Side-chain replacements in a nanobody against a Deinococcus PAS domain S-box protein

The target is a PAS domain S-box protein from Deinococcus, possibly a single domain of it.

Target sequence: MPDRETQLFVAMFKKSPIGMALVSPLGRFMSVNDTLCTLLGYPREKLLTLTFQDITHPDDLDADLGLLRQLLEGDIPQYEMRKRYFHADGHEIWAQLNVSMILSDDGSPSFFVSQIQALPTAPG

Starting nanobody, numbered sequentially along the chain: QVQLQESGGGLVQAGGSLRLSCAASGSDVSLSAITWYRQAPGKQREWVATMMPGGIKLYASSVEGRFTLSRDNAKNTVYLQMNSLKPEDTAVYYCNLQDDLDSYWGQGTQVTVSS

Here is the predicted structure of the unmutated complex.
Amino acid sequence: MPDRETQLFVAMFKKSPIGMALVSPLGRFMSVNDTLCTLLGYPREKLLTLTFQDITHPDDLDADLGLLRQLLEGDIPQYEMRKRYFHADGHEIWAQLNVSMILSDDGSPSFFVSQIQALPTAPG
Amino acid sequence: QVQLQESGGGLVQAGGSLRLSCAASGSDVSLSAITWYRQAPGKQREWVATMMPGGIKLYASSVEGRFTLSRDNAKNTVYLQMNSLKPEDTAVYYCNLQDDLDSYWGQGTQVTVSS
């Protein structure tokens, strides 16, 4: 990409008012914006050592994995859900999660693009 | 430096079983995502099953209940136990290891299910 276009995409990621992440196929946070770090209460360097499984409430993990299976199988092009994350201090955060998958040229998953928006109160 | 060796393929009659092995060197299977794919002639490669770090297992709907993933950390090997095989399971099965953004493939092992 041209340097200008790359700079614009980086700015969009960094300035986004919702949390954004690139997540590896093994579930590890590869890249996170400041909004996500603030939402979850982790320094960037610590968040990049975690997986989404580490910080997903256990009661919500099976639903997330169920949607992930459908995404991997090709049944859906993306998924969304509301789930609880654990903040670094241990309290629960309700968030809207949106996930899409980017494939490598060989057809395996390259990474997941996650958008994570805090909800002001528990849904429902 | 990461190398994968699949084995365990072969010819089996419908209703039979096979166990595929994916032995890894140069990376720890317990810290990686290990995925089985399959590809029949003239078809697109199909996701079959994934073993996540920490032991979470995901299966395609076409194989769930018939195929089972397991891992032997001492041998650095992931297995795919395939039961109740059908002719539709005939394919070359590929093991894939993903370590963050790096992806590694084995050469594949042929599974042929005769009716």

All structures and binding outcomes described here come from prediction, and none has been measured.

In the variant combining Ile56Phe and Leu101Pro, predicted binding is weaker than in the starting design, which remains the current lead. The binder's Ile56, in CDR2, lies against target Leu65, and its Leu101, in CDR3, against target Met30. The variant has no reliably modelled complex. An aromatic ring may crowd the first site and proline may constrain the loop at the second, but the two effects cannot be separated.

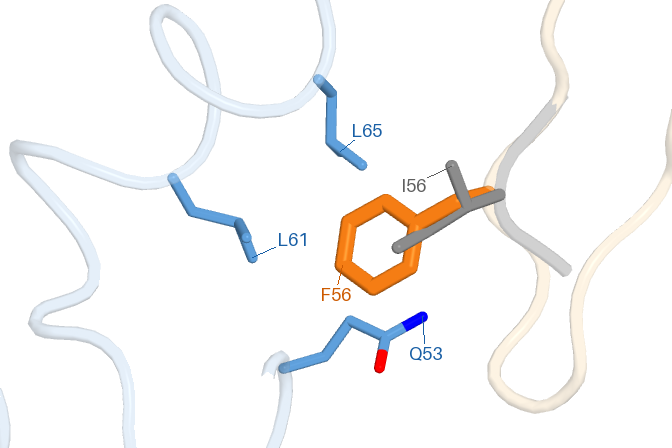
Ile56Phe is shown near target Gln53, Leu61 and Leu65, with the old side chain gray, the new one orange and target residues blue. Only one of the repeated predictions is pictured each time, with dashes for its possible hydrogen bonds; the discussion ignores those that don't recur across predictions.

As a result of Ala33His and Tyr59His, predicted affinity decreases. In the current lead, Ala33 of CDR1 rests against target Leu26, while Tyr59 of CDR2 only grazes target Arg69. The variant cannot be placed on the target with confidence. Histidine may be too large and polar for the space beside Leu26, although either replacement could be responsible.

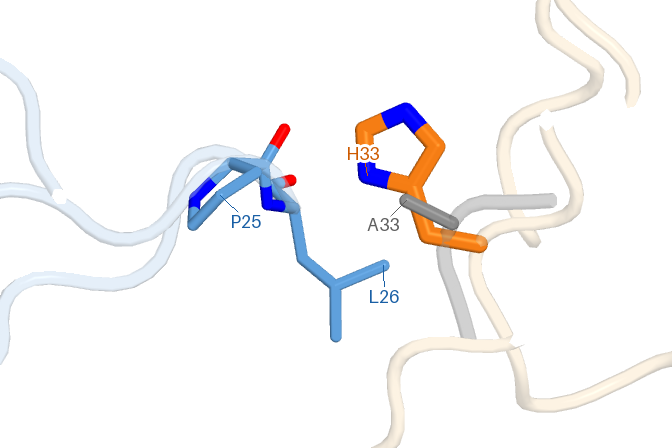
Ala33His is shown with target Pro25 and Leu26.

The Ile56Tyr variant is predicted to bind more weakly than the current lead. Isoleucine supplies a compact hydrophobic contact with target Leu65, whereas tyrosine leaves the binding arrangement uncertain. Because this replacement stands alone, it suggests more directly that an aromatic ring fits poorly against this helical part of the target.

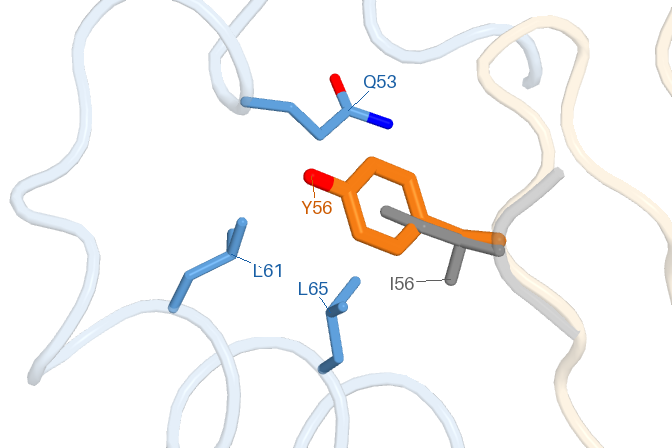
Ile56Tyr is shown with target Gln53, Leu61 and Leu65.

After Gln98Glu, the binder is predicted to bind more loosely. Gln98, in CDR3, lies against target Pro25 and forms a hydrogen bond with the backbone of target Pro109. No dependable complex emerges with glutamate. The two side chains are similar in shape, so the likely difficulty is the added charge or the loss of the amide that can donate a hydrogen bond.

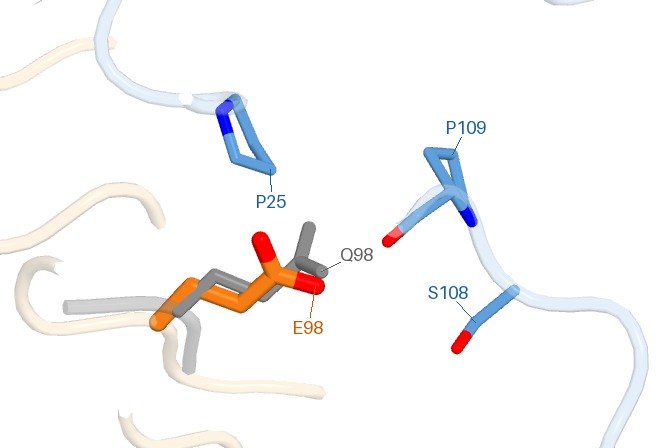
Gln98Glu is shown with target Pro25, Ser108 and Pro109.

The predicted effect of Ile56Thr on binding is favorable, and this variant becomes the current lead. Threonine keeps the contact that isoleucine made with target Leu65 and adds a hydrogen bond to target Gln53. Its methyl and hydroxyl groups appear well matched to a site with both a hydrophobic and a polar neighbor.

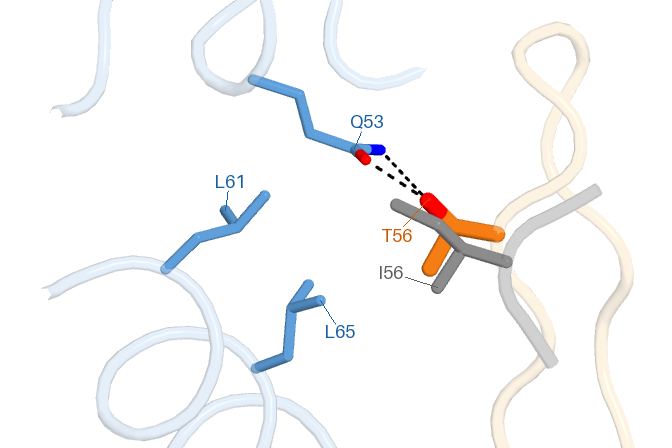
Ile56Thr is shown with target Gln53, Leu61 and Leu65.

In the variant carrying Thr56Ala and Gln98Ser, modelled binding is much weaker than in the current lead. Its position on the target is unresolved. Alanine lacks the hydroxyl that engages target Gln53, and serine is probably too short to reach both target Pro25 and Pro109 as glutamine does. How much each replacement contributes is unknown.

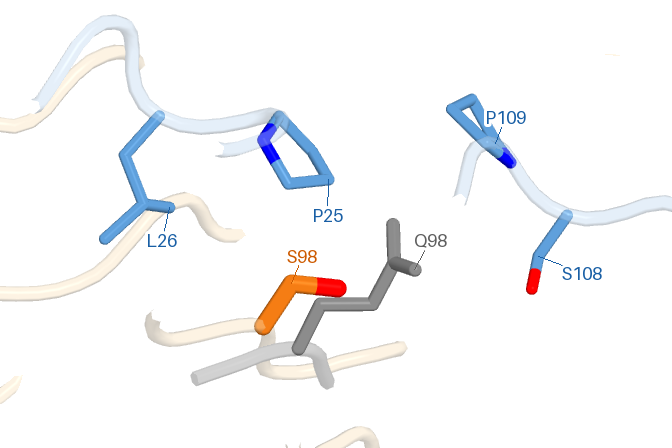
Gln98Ser is shown with target Pro25, Leu26, Ser108 and Pro109.

As a result of Asp100Trp, computed affinity falls sharply. In the current lead, Asp100 of CDR3 sits against target Ser24, hydrogen bonds to it and forms a salt bridge with target Arg28. Tryptophan gives no trustworthy model of the complex. It removes the charge and puts a large ring system into a polar site, where it may simply not fit.

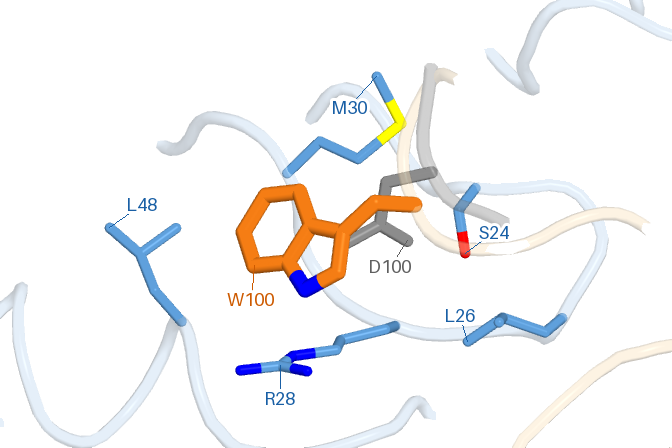
Asp100Trp is shown with target Ser24, Leu26, Arg28 and Met30.

For the Ser103Asp variant, predicted binding is far weaker than that of the current lead. Ser103, in CDR3, forms a hydrogen bond with target Asp106, and the variant has no well-defined bound arrangement. Aspartate would bring a negative charge up to an acidic target loop, so repulsion is a plausible explanation.

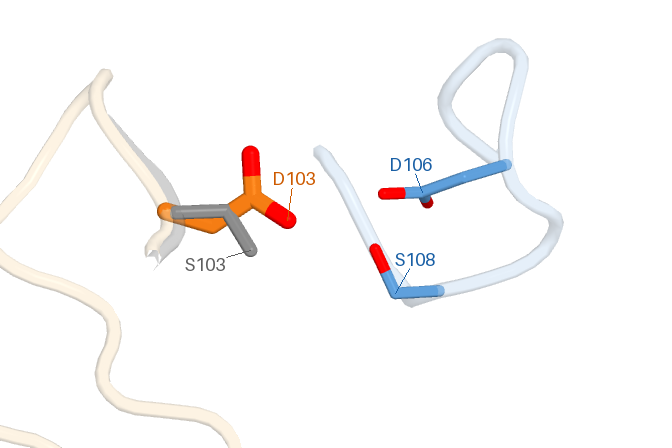
Ser103Asp is shown with target Asp106 and Ser108.

After Thr56Val, the binder is expected to bind much more loosely. Threonine touches target Leu65 and hydrogen bonds to target Gln53, whereas the valine variant cannot be positioned reliably. Valine has nearly the same shape, with a methyl in place of the hydroxyl. The comparison points to the hydroxyl, more than small size alone, as the advantage of threonine.

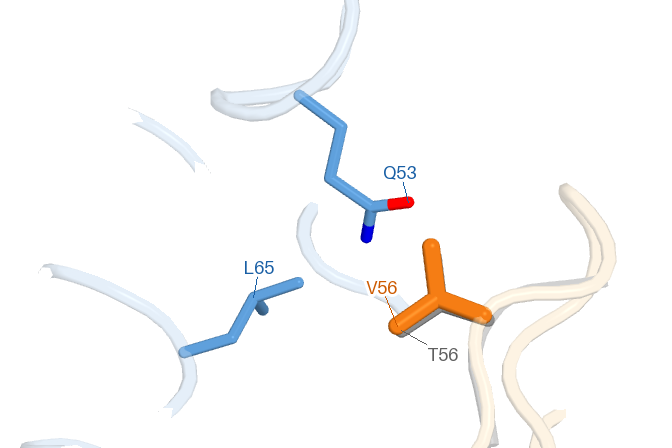
Thr56Val is shown with target Gln53 and Leu65.

The predicted effect of Asp100Asn together with Leu101Met is about neutral, and the current lead is retained. Asn100 loses the hydrogen bond to target Ser24 and the salt bridge with target Arg28, making only faint contact with Arg28 and Met30. The binder's Met101 lies against target Met30, as leucine did. The salt bridge thus seems dispensable in this pairing, though methionine may be compensating for its loss.

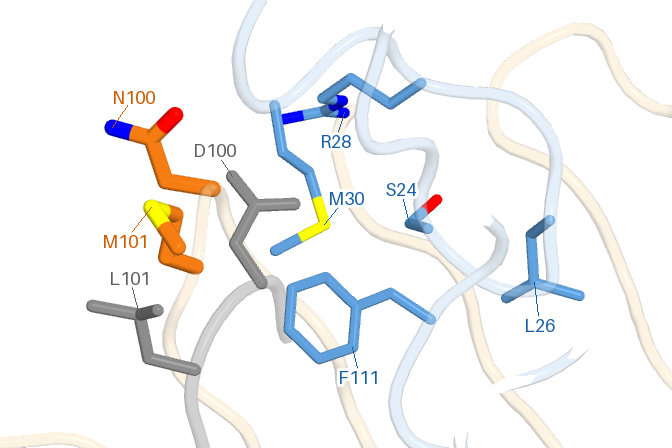
Asp100Asn and Leu101Met are shown with target Ser24, Leu26, Arg28, Met30 and Phe111.

In the Asn96Gly variant, the predicted association with the target is much weaker than in the current lead. Asn96, at the base of CDR3, only brushes target Ser108, yet glycine leaves the complex poorly determined. So light a contact does not explain the result. Added flexibility in the loop is one possibility.

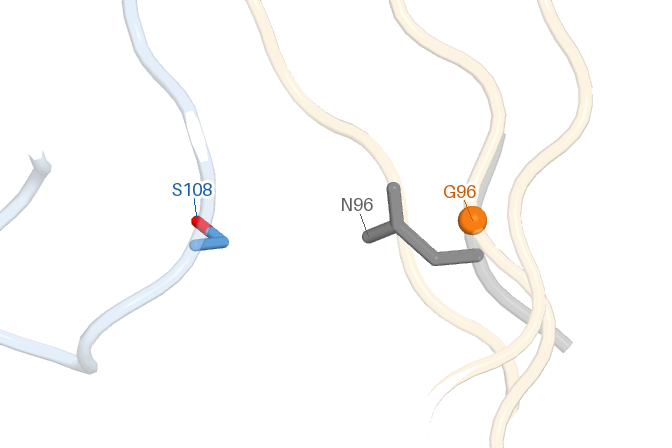
Asn96Gly is shown with target Ser108.

As a result of Gln98Thr, predicted affinity decreases greatly. The glutamine contacts with target Pro25 and the Pro109 backbone have no counterpart that can be modelled with confidence. Threonine is polar but short and branched, which suggests that this position needs reach as well as the ability to form hydrogen bonds.

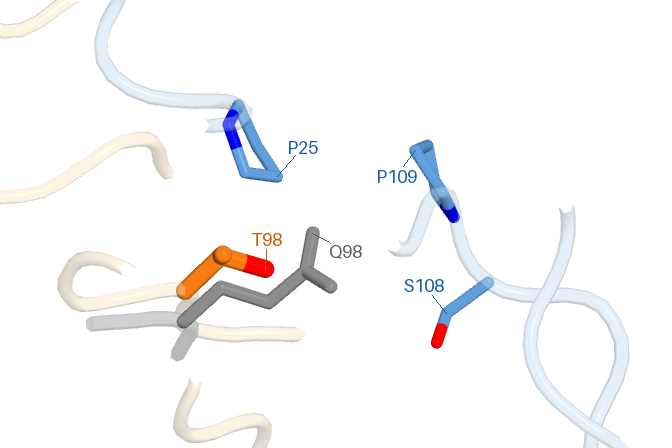
Gln98Thr is shown with target Pro25, Ser108 and Pro109.

The Gly54Lys variant is predicted to bind more strongly than the current lead and takes its place. The binder's Gly54, in CDR2, has no consistent contact with the target. Lysine forms a salt bridge with the target's own residue 54, an aspartate in a helix. A long, positively charged side chain appears to reach an acidic group that glycine leaves unused.

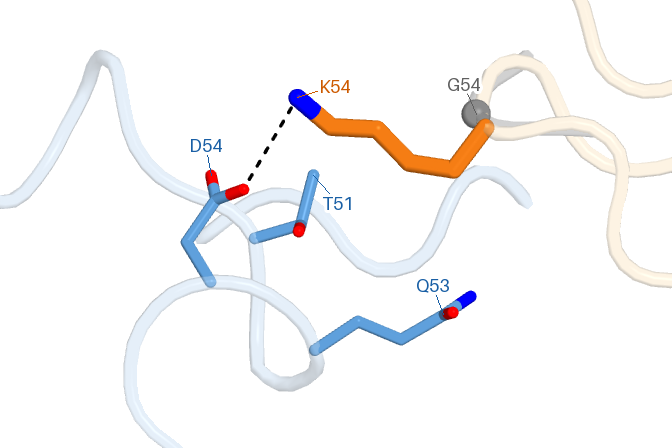
Gly54Lys is shown with target Thr51, Gln53 and Asp54.

After Gln98Met, the binder is predicted to bind more loosely. Methionine lies against target Pro25 and Pro109 but lacks the hydrogen bond from glutamine to the Pro109 backbone. Elsewhere, framework Arg45 of the binder loses its hydrogen bond to the backbone of target Asp106. A side chain of similar length can evidently occupy the site, but hydrophobic contact does not seem to make up for the amide.

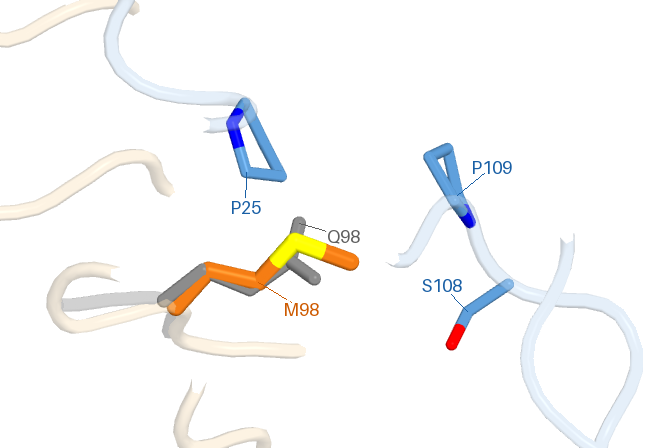
Gln98Met is shown with target Pro25, Ser108 and Pro109.

The combined effect of Ser32Leu and Asp99Thr on predicted binding is favorable, and both are carried into the current lead. Position 32, in CDR1, skims target Leu26 before and after the replacement. Position 99, in CDR3, keeps a similarly light contact with Leu26 and now also grazes target Pro25. Elsewhere, the binder's Leu58 gains contact with target Leu65, and its Gln98 gains a hydrogen bond to target Ser108. The improvement may reflect a small shift in how the binder sits, and it cannot be assigned to either replacement.

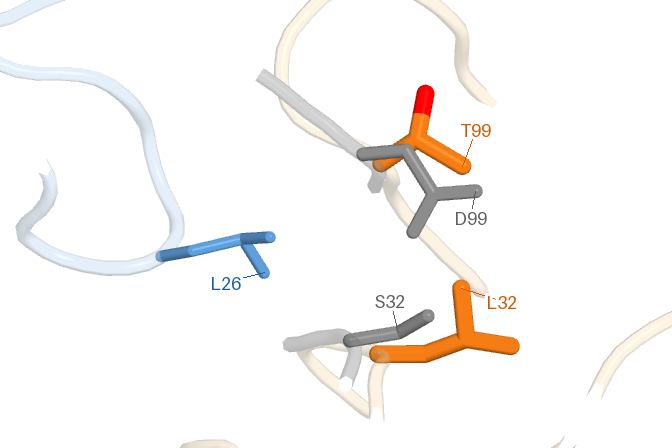
Asp99Thr and Ser32Leu are shown with target Leu26.

In the variant with Lys54Asn and Gln98Leu, computed binding is far weaker than in the current lead. The binder's Asn54 exchanges the salt bridge with target Asp54 for a hydrogen bond to target Gln53. Leu98 rests against target Pro25 and Pro109 but lacks the hydrogen bonds of glutamine to Ser108 and the Pro109 backbone. Both losses may matter, and their shares are not resolved.

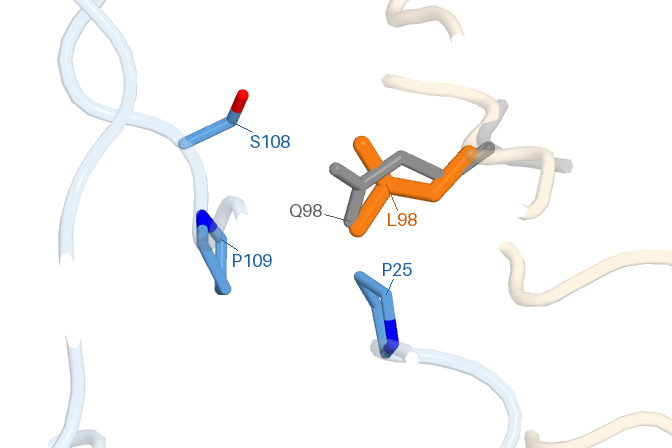
Gln98Leu is shown with target Pro25, Ser108 and Pro109.

As a result of Met52Leu, predicted affinity increases, and the variant becomes the current lead. The binder's Met52, in CDR2, lies against target Leu26, whereas leucine makes only light contact with target Pro25, Leu26 and Gln53. These contacts do not account for the gain. The shorter, less flexible side chain may let its neighbors settle more comfortably.

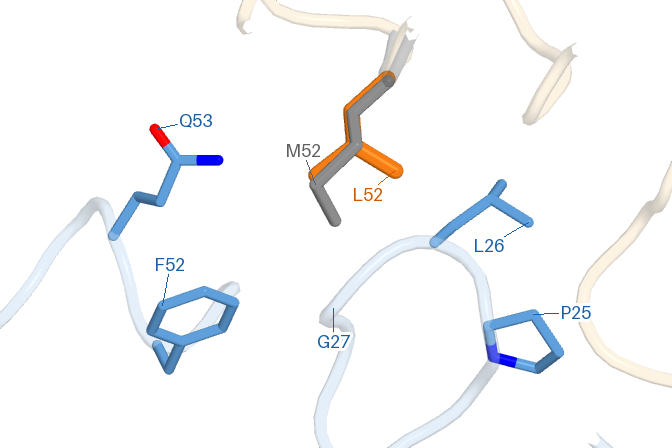
Met52Leu is shown with target Pro25, Leu26, Gly27, Phe52 and Gln53.

For the variant combining Leu52Glu and Lys54Tyr, predicted binding is much weaker than that of the current lead. No convincing complex is obtained. Glutamate would put a charge beside hydrophobic target Pro25 and Leu26, where leucine sat, and tyrosine cannot reproduce the lysine salt bridge with target Asp54. Either change could account for the decline.

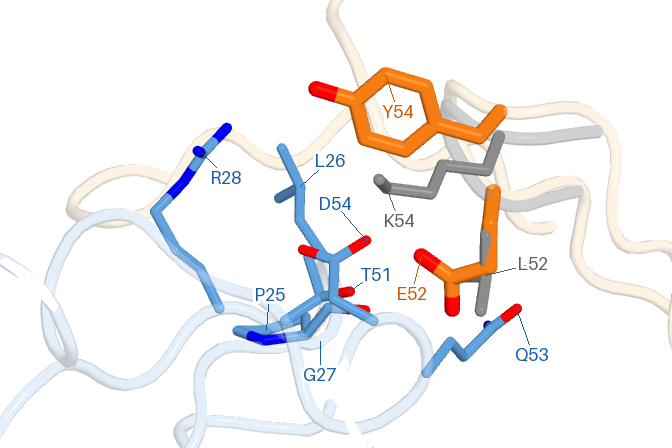
Leu52Glu and Lys54Tyr are shown with target Pro25, Leu26, Arg28, Gln53 and Asp54.

After Gln98Tyr and Thr99Val, the binder is expected to bind far more loosely. Tyr98 keeps the contact with target Pro25 and a hydrogen bond to the Pro109 backbone but loses the bond to Ser108, and Val99 has no persistent target contact. The binder's Leu101 gains contact with target Met30, while its Arg45 loses the bond to the target Asp106 backbone and its Asp100 separates from target Ser24. The pair seems to disturb the surrounding interface, even with the Pro109 bond preserved.

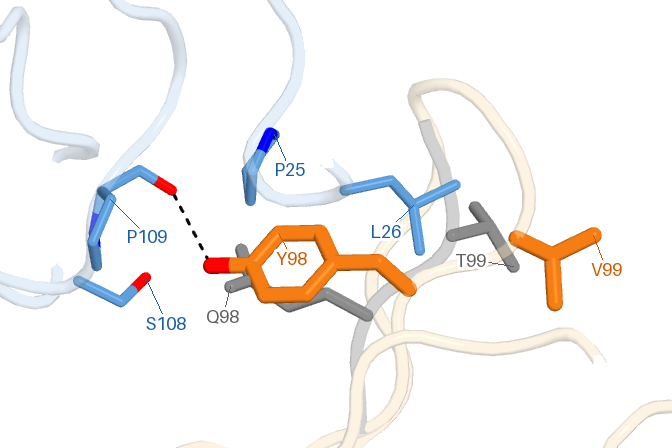
Gln98Tyr and Thr99Val are shown with target Pro25, Leu26, Ser108 and Pro109.

The best design overall carries Ser32Leu, Met52Leu, Gly54Lys, Ile56Thr and Asp99Thr. It is predicted to bind far better than the starting nanobody, and its interface is modelled with confidence.

Final sequence: QVQLQESGGGLVQAGGSLRLSCAASGSDVSLLAITWYRQAPGKQREWVATMLPKGTKLYASSVEGRFTLSRDNAKNTVYLQMNSLKPEDTAVYYCNLQTDLDSYWGQGTQVTVSS

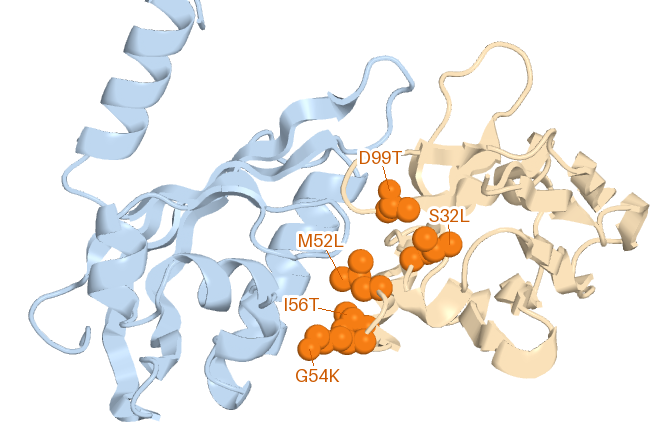
The whole final complex is shown with the target pale blue, the binder pale orange and the side chains that differ from the start as orange spheres.

Against the target's helices, the predictions favor a mixture of polar and hydrophobic side chains in CDR2. Lysine at binder position 54 pairs with target Asp54, threonine at 56 engages both target Gln53 and Leu65, and Leu58 lies against target Leu65 and Leu68. The framework extends this surface, with Trp47 against target Arg69, Leu72 and Glu73, Ala60 and Ser61 at Glu73, and Glu64 in a salt bridge with Arg69. These framework residues and Leu58 are not varied, so their importance is inferred from contacts alone.

Against the target's loops, the predictions favor glutamine at binder position 98, where it lies on target Pro25 and hydrogen bonds to Ser108 and the Pro109 backbone. Every variant that replaces it fares worse. The binder's Ser103, Trp105 and Arg45 hydrogen bond to target Asp106. Its Asp100 engages target Ser24 and Arg28, although asparagine is tolerated there alongside Met101. Near target Leu26, which the binder's Pro53 contacts, leucine is preferred to methionine at 52, and Leu32 and Thr99 are favored as a pair.

The predictions argue against tyrosine or purely hydrophobic side chains at 56, acidic residues at 98 or 103, short or nonpolar residues at 98, tryptophan at 100 and glycine at 96. Histidine at 33 or 59, glutamate at 52, asparagine or tyrosine at 54 and proline at 101 appear only in unfavorable pairs, so the case against each is less certain.